Mutating a helical minibinder against a cold shock protein

Our target is a CspA-family cold shock protein from Rhodobacterales: MLGLVLWFNPEARVGMIWCDDQGPLAFLAPEVDLPHGREALDCGDQITFSVEMRDDVRYVRDVLSVTSAMGATDPREILAGYHSTREAESHLSIVA

The starting minibinder is: NNSSSLSSSELLDLIKRLLKRLRKSFKKVFPRIKKFFKKLFAKKGGDESDFDEWIKKEGDEMMSQAEETLVAFLKRLAANQ

A model of the two together, with the target as the first chain:
Amino acid sequence: MLGLVLWFNPEARVGMIWCDDQGPLAFLAPEVDLPHGREALDCGDQITFSVEMRDDVRYVRDVLSVTSAMGATDPREILAGYHSTREAESHLSIVA
Amino acid sequence: NNSSSLSSSELLDLIKRLLKRLRKSFKKVFPRIKKFFKKLFAKKGGDESDFDEWIKKEGDEMMSQAEETLVAFLKRLAANQ
Repeated sequence: MLGLVLWFNPEARVGMIWCDDQGPLAFLAPEVDLPHGREALDCGDQITFSVEMRDDVRYVRDVLSVTSAMGATDPREILAGYHSTREAESHLSIVA
Repeated sequence: NNSSSLSSSELLDLIKRLLKRLRKSFKKVFPRIKKFFKKLFAKKGGDESDFDEWIKKEGDEMMSQAEETLVAFLKRLAANQ
């Protein structure tokens, strides 16, 4: 699953992730390891991750990759899950 | 004229819809965040009355930051035509 880091607290190592399926936010708890020896995430980072549901709240299970906002994966990858069609015109490159 | 991009109206509508979803989902996630912070605050020897005041402020800041991040992301998408 692809997500956008909306908020992250480096002291508590908790975060809140916008998910590409337009489903619930995912909660990132401190026990979840970050790849490549990362210690923190930044607002606007993009992650690939797996999730689990616990008491009607989506939790991050594994973080597989992190792309910083400055070296970002094309934002169209996140919105590709919303745009199940190319119903739109050639302008999709702008939105997606 | 330059119709190759989202109009300002279309972008505003997208932002509004996604912020509404964000706010709805935040209400479900925040109690989990709050419980975790309460445990951490207690381990540091914090007083419960200090935590209640602190977490109210943190919750507002968290929501504001989350909204700013999402809006900035959507504006960046609209700008990358």

The site is a largely hydrophobic patch on the target's strands, including Leu6, Trp7, Met16, Trp18 and Phe27, with polar residues such as Asp55 and Asp56 at its rim. The binder lays two helices across it. All structures and binding effects here are predictions, and none has been measured. Each variant is built from, and compared with, the best design so far, called the parent sequence. Mutated positions always belong to the binder.

1. With lysine in place of Leu6 and leucine in place of Arg21, the variant is predicted to bind about as well as the parent sequence. The binder's loop lets go of target Val95, and Leu21 only grazes target Trp18 and Gln22. Neither original contact seems essential, and the parent stays.

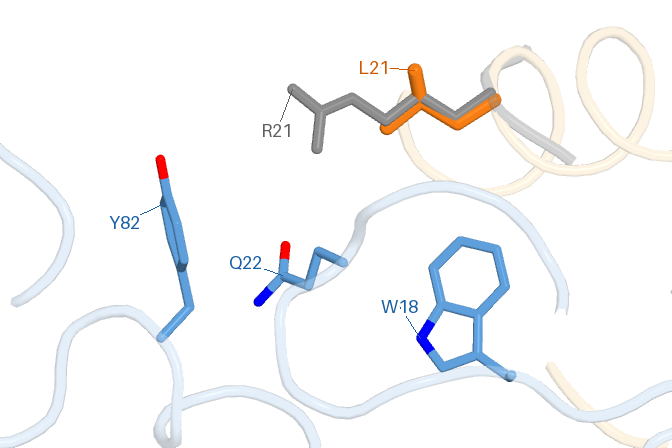
Leucine in place of Arg21 near target Trp18, Gln22 and Tyr82, with the old side chain gray, the new one orange and target residues blue. The close-ups each come from a single predicted structure, whose polar contacts are dashed; the discussion ignores those that don't recur across predictions.

2. Valine in place of Ile33, with isoleucine in place of Gln65, makes the predicted interaction stronger. Val33 keeps target Trp7 and Phe27. Ile65 gives up target Cys43 but offers Trp7 a wholly nonpolar neighbor, while binder Met62 now reaches target Met16. A better hydrophobic fit around Trp7 may explain the gain, and both mutations enter the parent sequence.

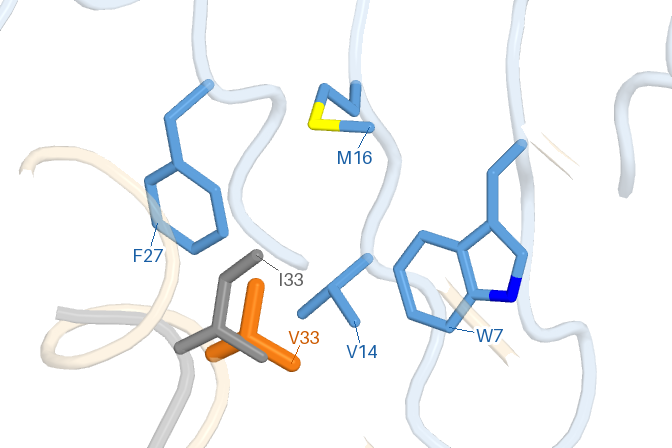
Valine in place of Ile33, with target Trp7, Val14, Met16 and Phe27.

3. Methionine in place of Leu22, leucine in place of Arg32 and alanine in place of Asn80: probably a wash. Met22 keeps target Leu6 and Leu25, and Ala80 drops a faint contact. The binder repositions, with Leu32 still against target Phe27, Val57 and Tyr59 but lacking arginine's hydrogen bonds to Tyr59 and the Asp55 backbone. Those bonds appear dispensable in this combination.

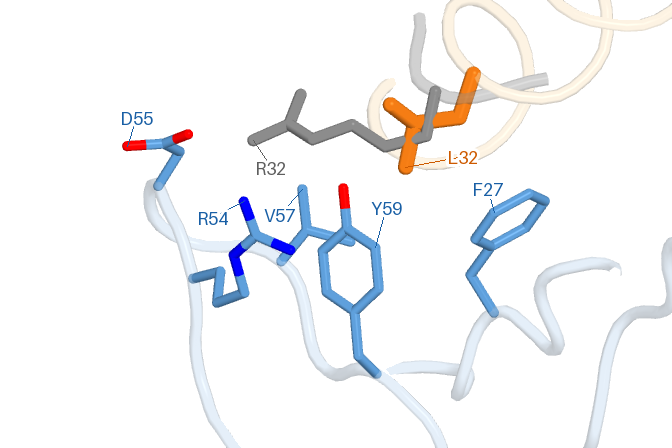
Leucine in place of Arg32, with target Phe27, Asp55, Val57 and Tyr59.

4. With glutamine in place of Arg32, glutamate in place of Leu40 and leucine in place of Ala66, predicted binding moves downward. Gln32 loses the bond to target Asp55 but keeps the one to Tyr59. Glu40 leaves target Glu11, perhaps through charge repulsion, and Leu66 presses into target Leu6, Trp7 and Met16, where alanine may have filled the available room. Any of these could contribute.

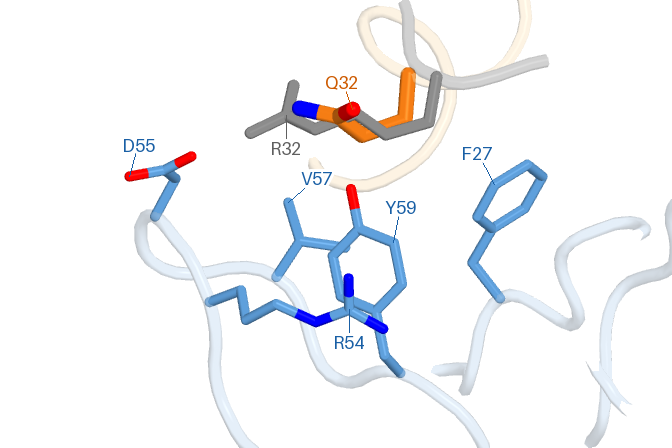
Glutamine in place of Arg32, with target Phe27, Asp55, Val57 and Tyr59.

5. Next come tryptophan in place of Val29, asparagine in place of Arg32 and glutamine in place of Met62, giving a looser predicted binder. Trp29 reaches additional target residues, Trp7 and Gly15, but binder Ser25 loses its backbone hydrogen bond, suggesting crowding. The short Asn32 retains only target Val57, and polar Gln62 loses target Met16.

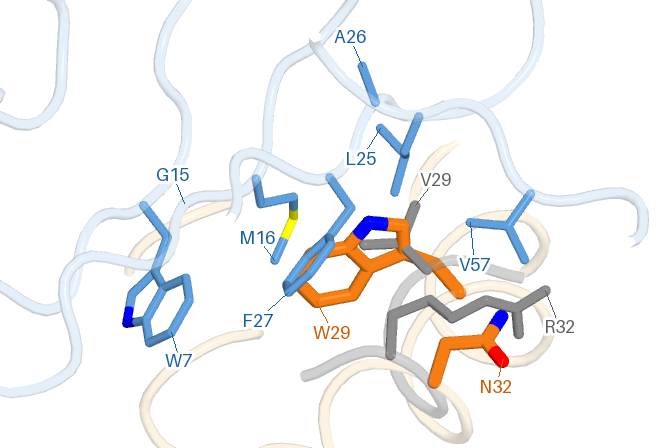
Tryptophan in place of Val29 and asparagine in place of Arg32, with target Trp7, Met16, Phe27 and Val57.

6. With isoleucine in place of Ser25, the variant is probably a weaker binder than the parent sequence. Serine's hydroxyl bonds to the backbone of target Leu25; isoleucine can only lean against Leu25 and Pro24. The binder shifts, and its Lys28 loses a salt bridge to target Asp56. This lone mutation suggests that a small polar side chain helps seat the first helix.

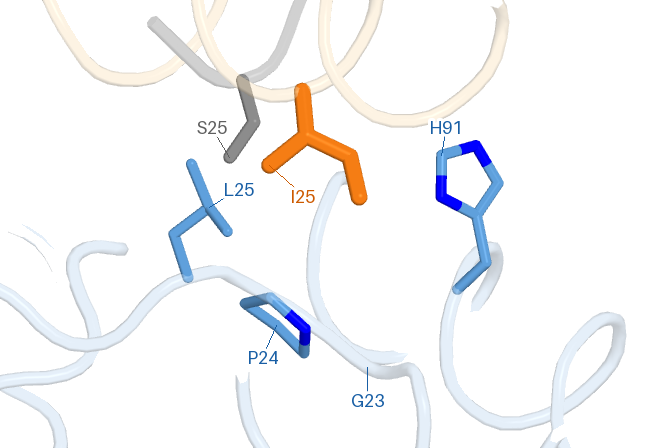
Isoleucine in place of Ser25, with target Gly23, Pro24 and Leu25.

7. Threonine in place of Leu40, with tryptophan in place of Phe73, weakens the modelled interaction. Thr40 trades target Glu11 for a light touch on Ala12. Phe73 nestles among target Leu4, Pro75, Ile78 and Leu79, whereas Trp73 keeps only Leu4 as the binder moves. The larger ring may fit poorly, though its effect is not isolated.

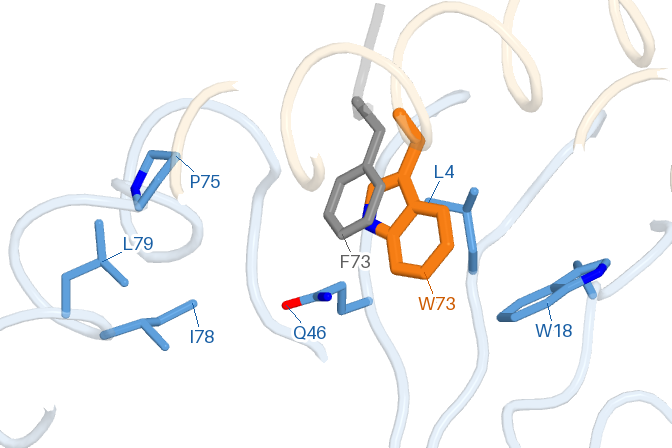
Tryptophan in place of Phe73, with target Leu4, Pro75, Ile78 and Leu79.

8. Leucine in place of Asn80: no appreciable change in predicted binding. Leucine makes firmer contact with target Pro75, but binder Phe73 and Leu77 both lose that residue, and Phe73 also loses target Ile78. The gain and losses may cancel.

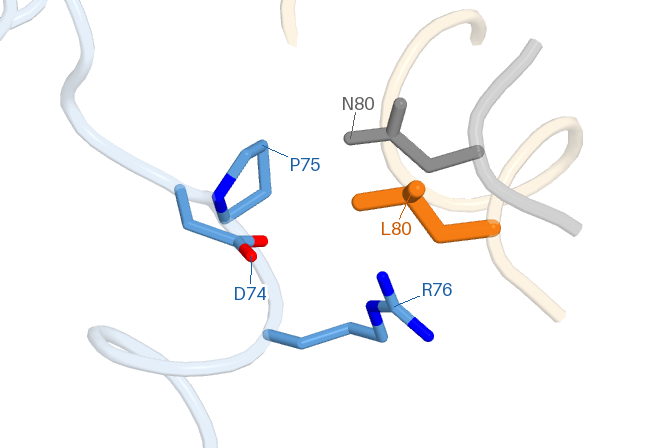
Leucine in place of Asn80, with target Asp74, Pro75 and Arg76.

9. After phenylalanine in place of Asn2 and glutamate in place of Thr69, computed binding falls. Phe2 merely brushes target Arg76 and His83. Glu69 exchanges threonine's hydrogen bond to the target's Leu6 backbone for one to the Gly44 backbone. The new bond may be a poor substitute, and it puts a charge beside hydrophobic Leu6.

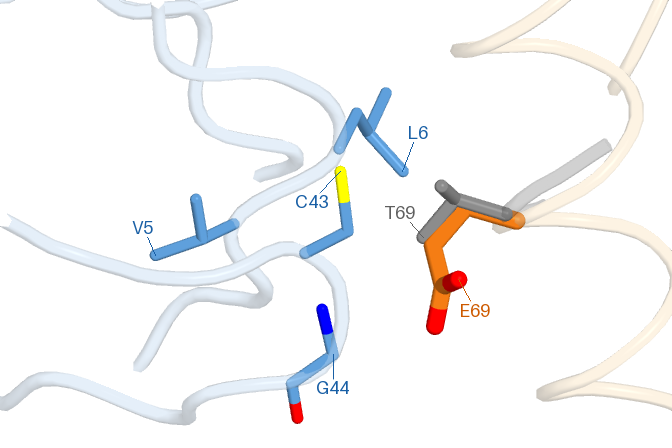
Glutamate in place of Thr69, with target Leu6, Cys43 and Gly44.

10. Here we evaluate isoleucine in place of Leu14, and the result is predicted to bind about as tightly as the parent sequence. Contact with target Ile94 disappears, while binder Arg21 gains a hydrogen bond to target Gln22. The touch on the target's tail seems to matter little.

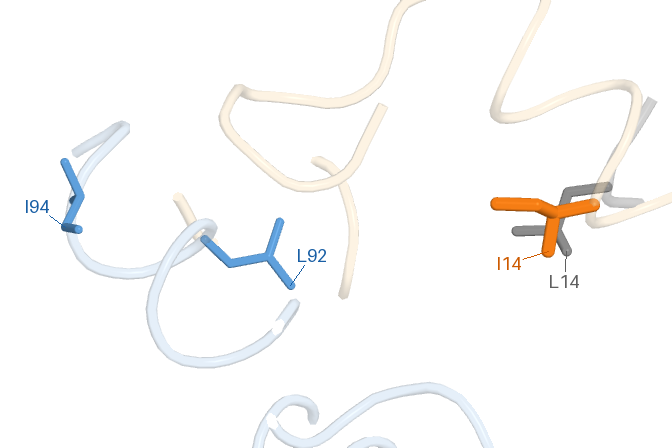
Isoleucine in place of Leu14, with target Leu92 and Ile94.

11. The variant with isoleucine in place of Thr69 is probably the weaker binder. Isoleucine adds contacts with target Leu4 and Pro75 but cannot bond to the Leu6 backbone. The binder resettles, its Leu18 losing target Trp18 and its Leu22 losing target Leu6. Both side chains are beta-branched, so the missing hydroxyl is a likely cause, perhaps alongside the extra bulk.

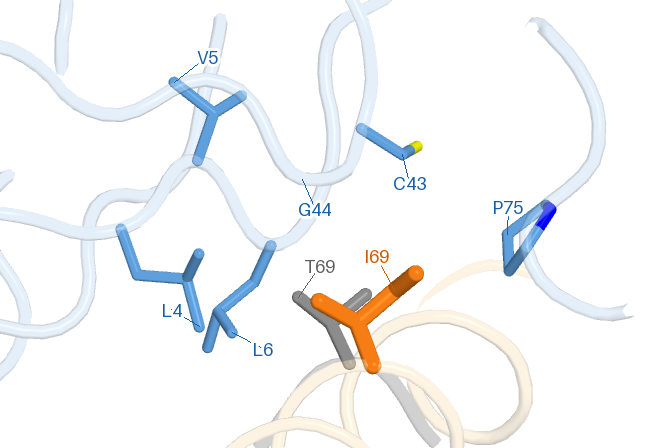
Isoleucine in place of Thr69, with the old binder laid onto the new pose and target Leu4, Leu6, Cys43 and Pro75.

12. Leucine in place of Phe37 strengthens the predicted interaction. Phenylalanine rests against target Trp7, Asn9 and Ala12, while leucine only skims the last two, and binder Phe73 loses target Leu79. The contacts do not explain the gain; possibly the smaller side chain relieves crowding. Leu37 joins the parent sequence.

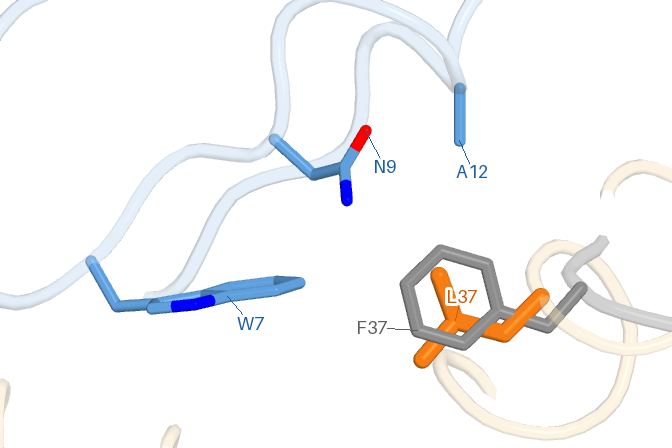
Leucine in place of Phe37, with target Trp7, Asn9 and Ala12.

13. Histidine in place of Arg32, phenylalanine in place of Met62 and valine in place of Ala66: a large predicted impairment. His32 keeps its bond to target Tyr59 but not to Asp55. Phe62 loses target Met16, Val66 reaches target Trp7, and the displaced binder's Leu22 loses target Leu6. Added bulk on neighboring turns of the second helix may pry the interface apart.

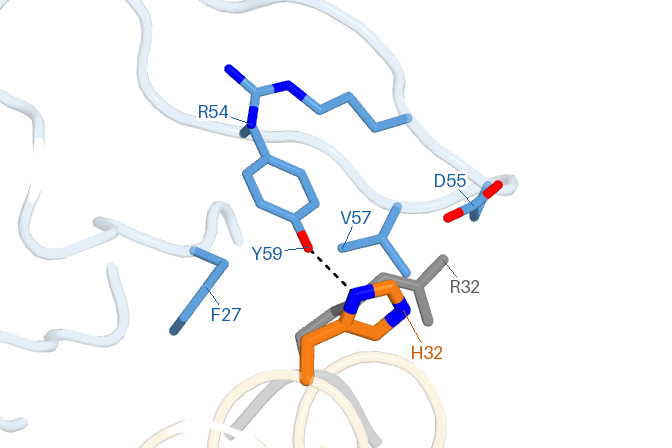
Histidine in place of Arg32, with target Phe27, Asp55, Val57 and Tyr59.

14. With glutamate in place of Leu14, lysine in place of Leu18 and isoleucine in place of Leu37, modelled binding drops sharply. Glu14 loses a faint contact with target Tyr82, and Ile37 touches as lightly as leucine. Lys18 still lies against target Trp18, but the binder moves. A charge in this hydrophobic spot is a plausible culprit, though it is not tested alone.

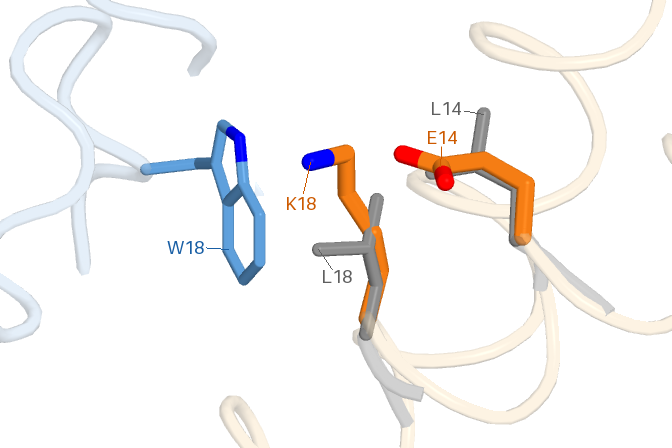
Lysine in place of Leu18 and glutamate in place of Leu14, with the old binder laid onto the new pose and target Trp18.

15. Now we have phenylalanine in place of Leu6 and tyrosine in place of Ala66, and the predicted binder is much looser. Phe6 picks up target Ile94. Tyr66 meets target Leu6 just as alanine does, while binder Leu22 loses that residue. Tyrosine gains no partner for its size, which again suggests little room at position 66.

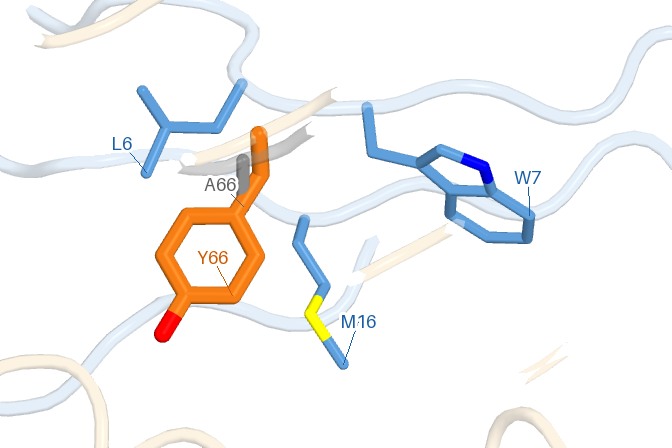
Tyrosine in place of Ala66, with target Leu6, Trp7 and Met16.

16. With tryptophan in place of Phe36, arginine in place of Gly59 and isoleucine in place of Met62, the variant is probably the stronger binder. Trp36 lays a broader ring over the same target residues, Val14, Phe27 and Pro30. Ile62 preserves target Trp7 and Met16, and binder Val33 gains Met16. Arg59 has no lasting target contact, though replacing glycine may steady the helix. All three pass into the parent sequence, their separate contributions unknown.

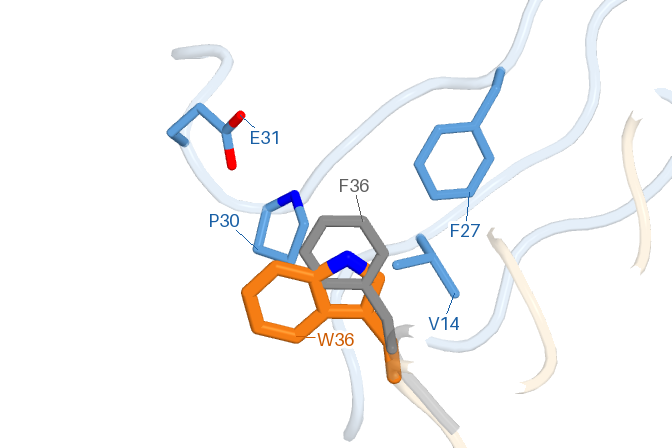
Tryptophan in place of Phe36, with target Val14, Phe27, Pro30 and Glu31.

17. Phenylalanine in place of Leu22, leucine in place of Val33 and leucine in place of Phe73 make the predicted interaction weaker. Phe22 swaps target Trp18 for Met16, Leu33 extends to target Val14, and Leu73 loses target Leu92. Binder Ile62 also loses target Met16, so the larger side chains may be competing for space there.

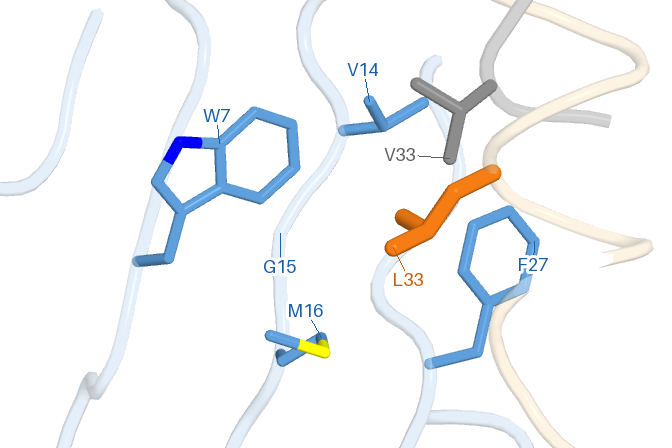
Leucine in place of Val33, with target Trp7, Val14, Met16 and Phe27.

18. Phenylalanine in place of both Thr69 and Leu77: a probable impairment. Phe69 abandons target Leu6 and Cys43 for Gly44, Pro75 and Ile78, and the binder shifts. Phe77 loses leucine's slight contact with target Leu79. As with the other replacements of Thr69, the hydrogen bond to the Leu6 backbone is gone, a likely reason for the decline.

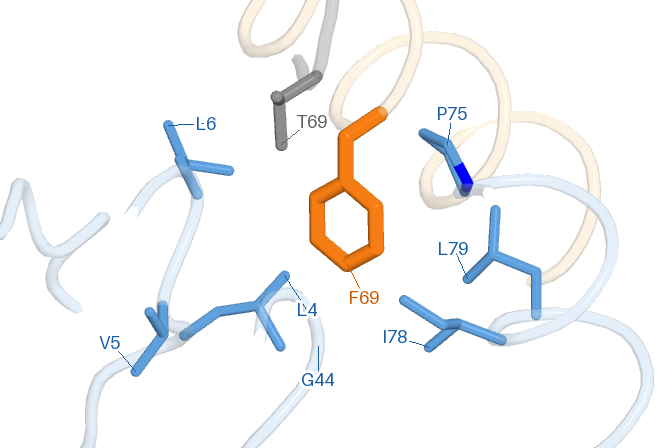
Phenylalanine in place of Thr69, with target Leu6, Gly44, Pro75 and Ile78.

The best design is variant 16, which carries Val33, Trp36, Leu37, Arg59, Ile62 and Ile65. It has a confidently modelled interface and is predicted to bind far better than the starting design.

Its sequence is: NNSSSLSSSELLDLIKRLLKRLRKSFKKVFPRVKKWLKKLFAKKGGDESDFDEWIKKERDEIMSIAEETLVAFLKRLAANQ

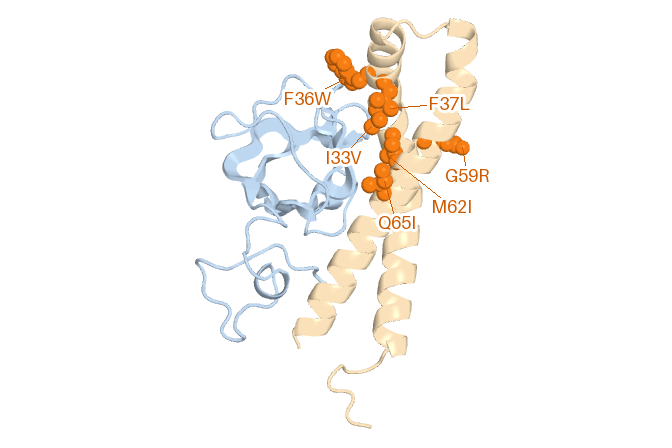
The final complex, with the target pale blue, the binder pale orange and side chains that differ from the start as orange spheres.

So what does this target want? The predictions favor a closely fitted hydrophobic face. Binder Leu18, Leu22 and Leu70 cover target Trp18, while Val29, Val33, Ile62 and Ile65 bring modest aliphatic side chains to the patch formed by target Trp7, Met16 and Phe27. Aromatic rings suit the ends of the site, with binder Trp36 over target Val14, Phe27 and Pro30, and binder Phe73 beside target Leu4. At position 37, leucine is favored over phenylalanine.

The predictions also favor small hydroxyl side chains at binder positions 25 and 69, each bonded to the target's backbone; isoleucine alone at either lowers computed binding. At the rim, binder Lys28 and Lys44 pair with target Asp56 and Glu11. Binder Arg32 lies along target Phe27, Val57 and Tyr59, although leucine there is tolerated in one combination.

What to avoid rests more on combined mutations, and so is less certain: anything larger than alanine at binder position 66, a large ring at 29 or 62, a charge at 18, and a polar residue at 40 or 62. Extra contacts are no guarantee of a predicted gain, particularly when they come at the cost of a hydrogen bond to the target's backbone.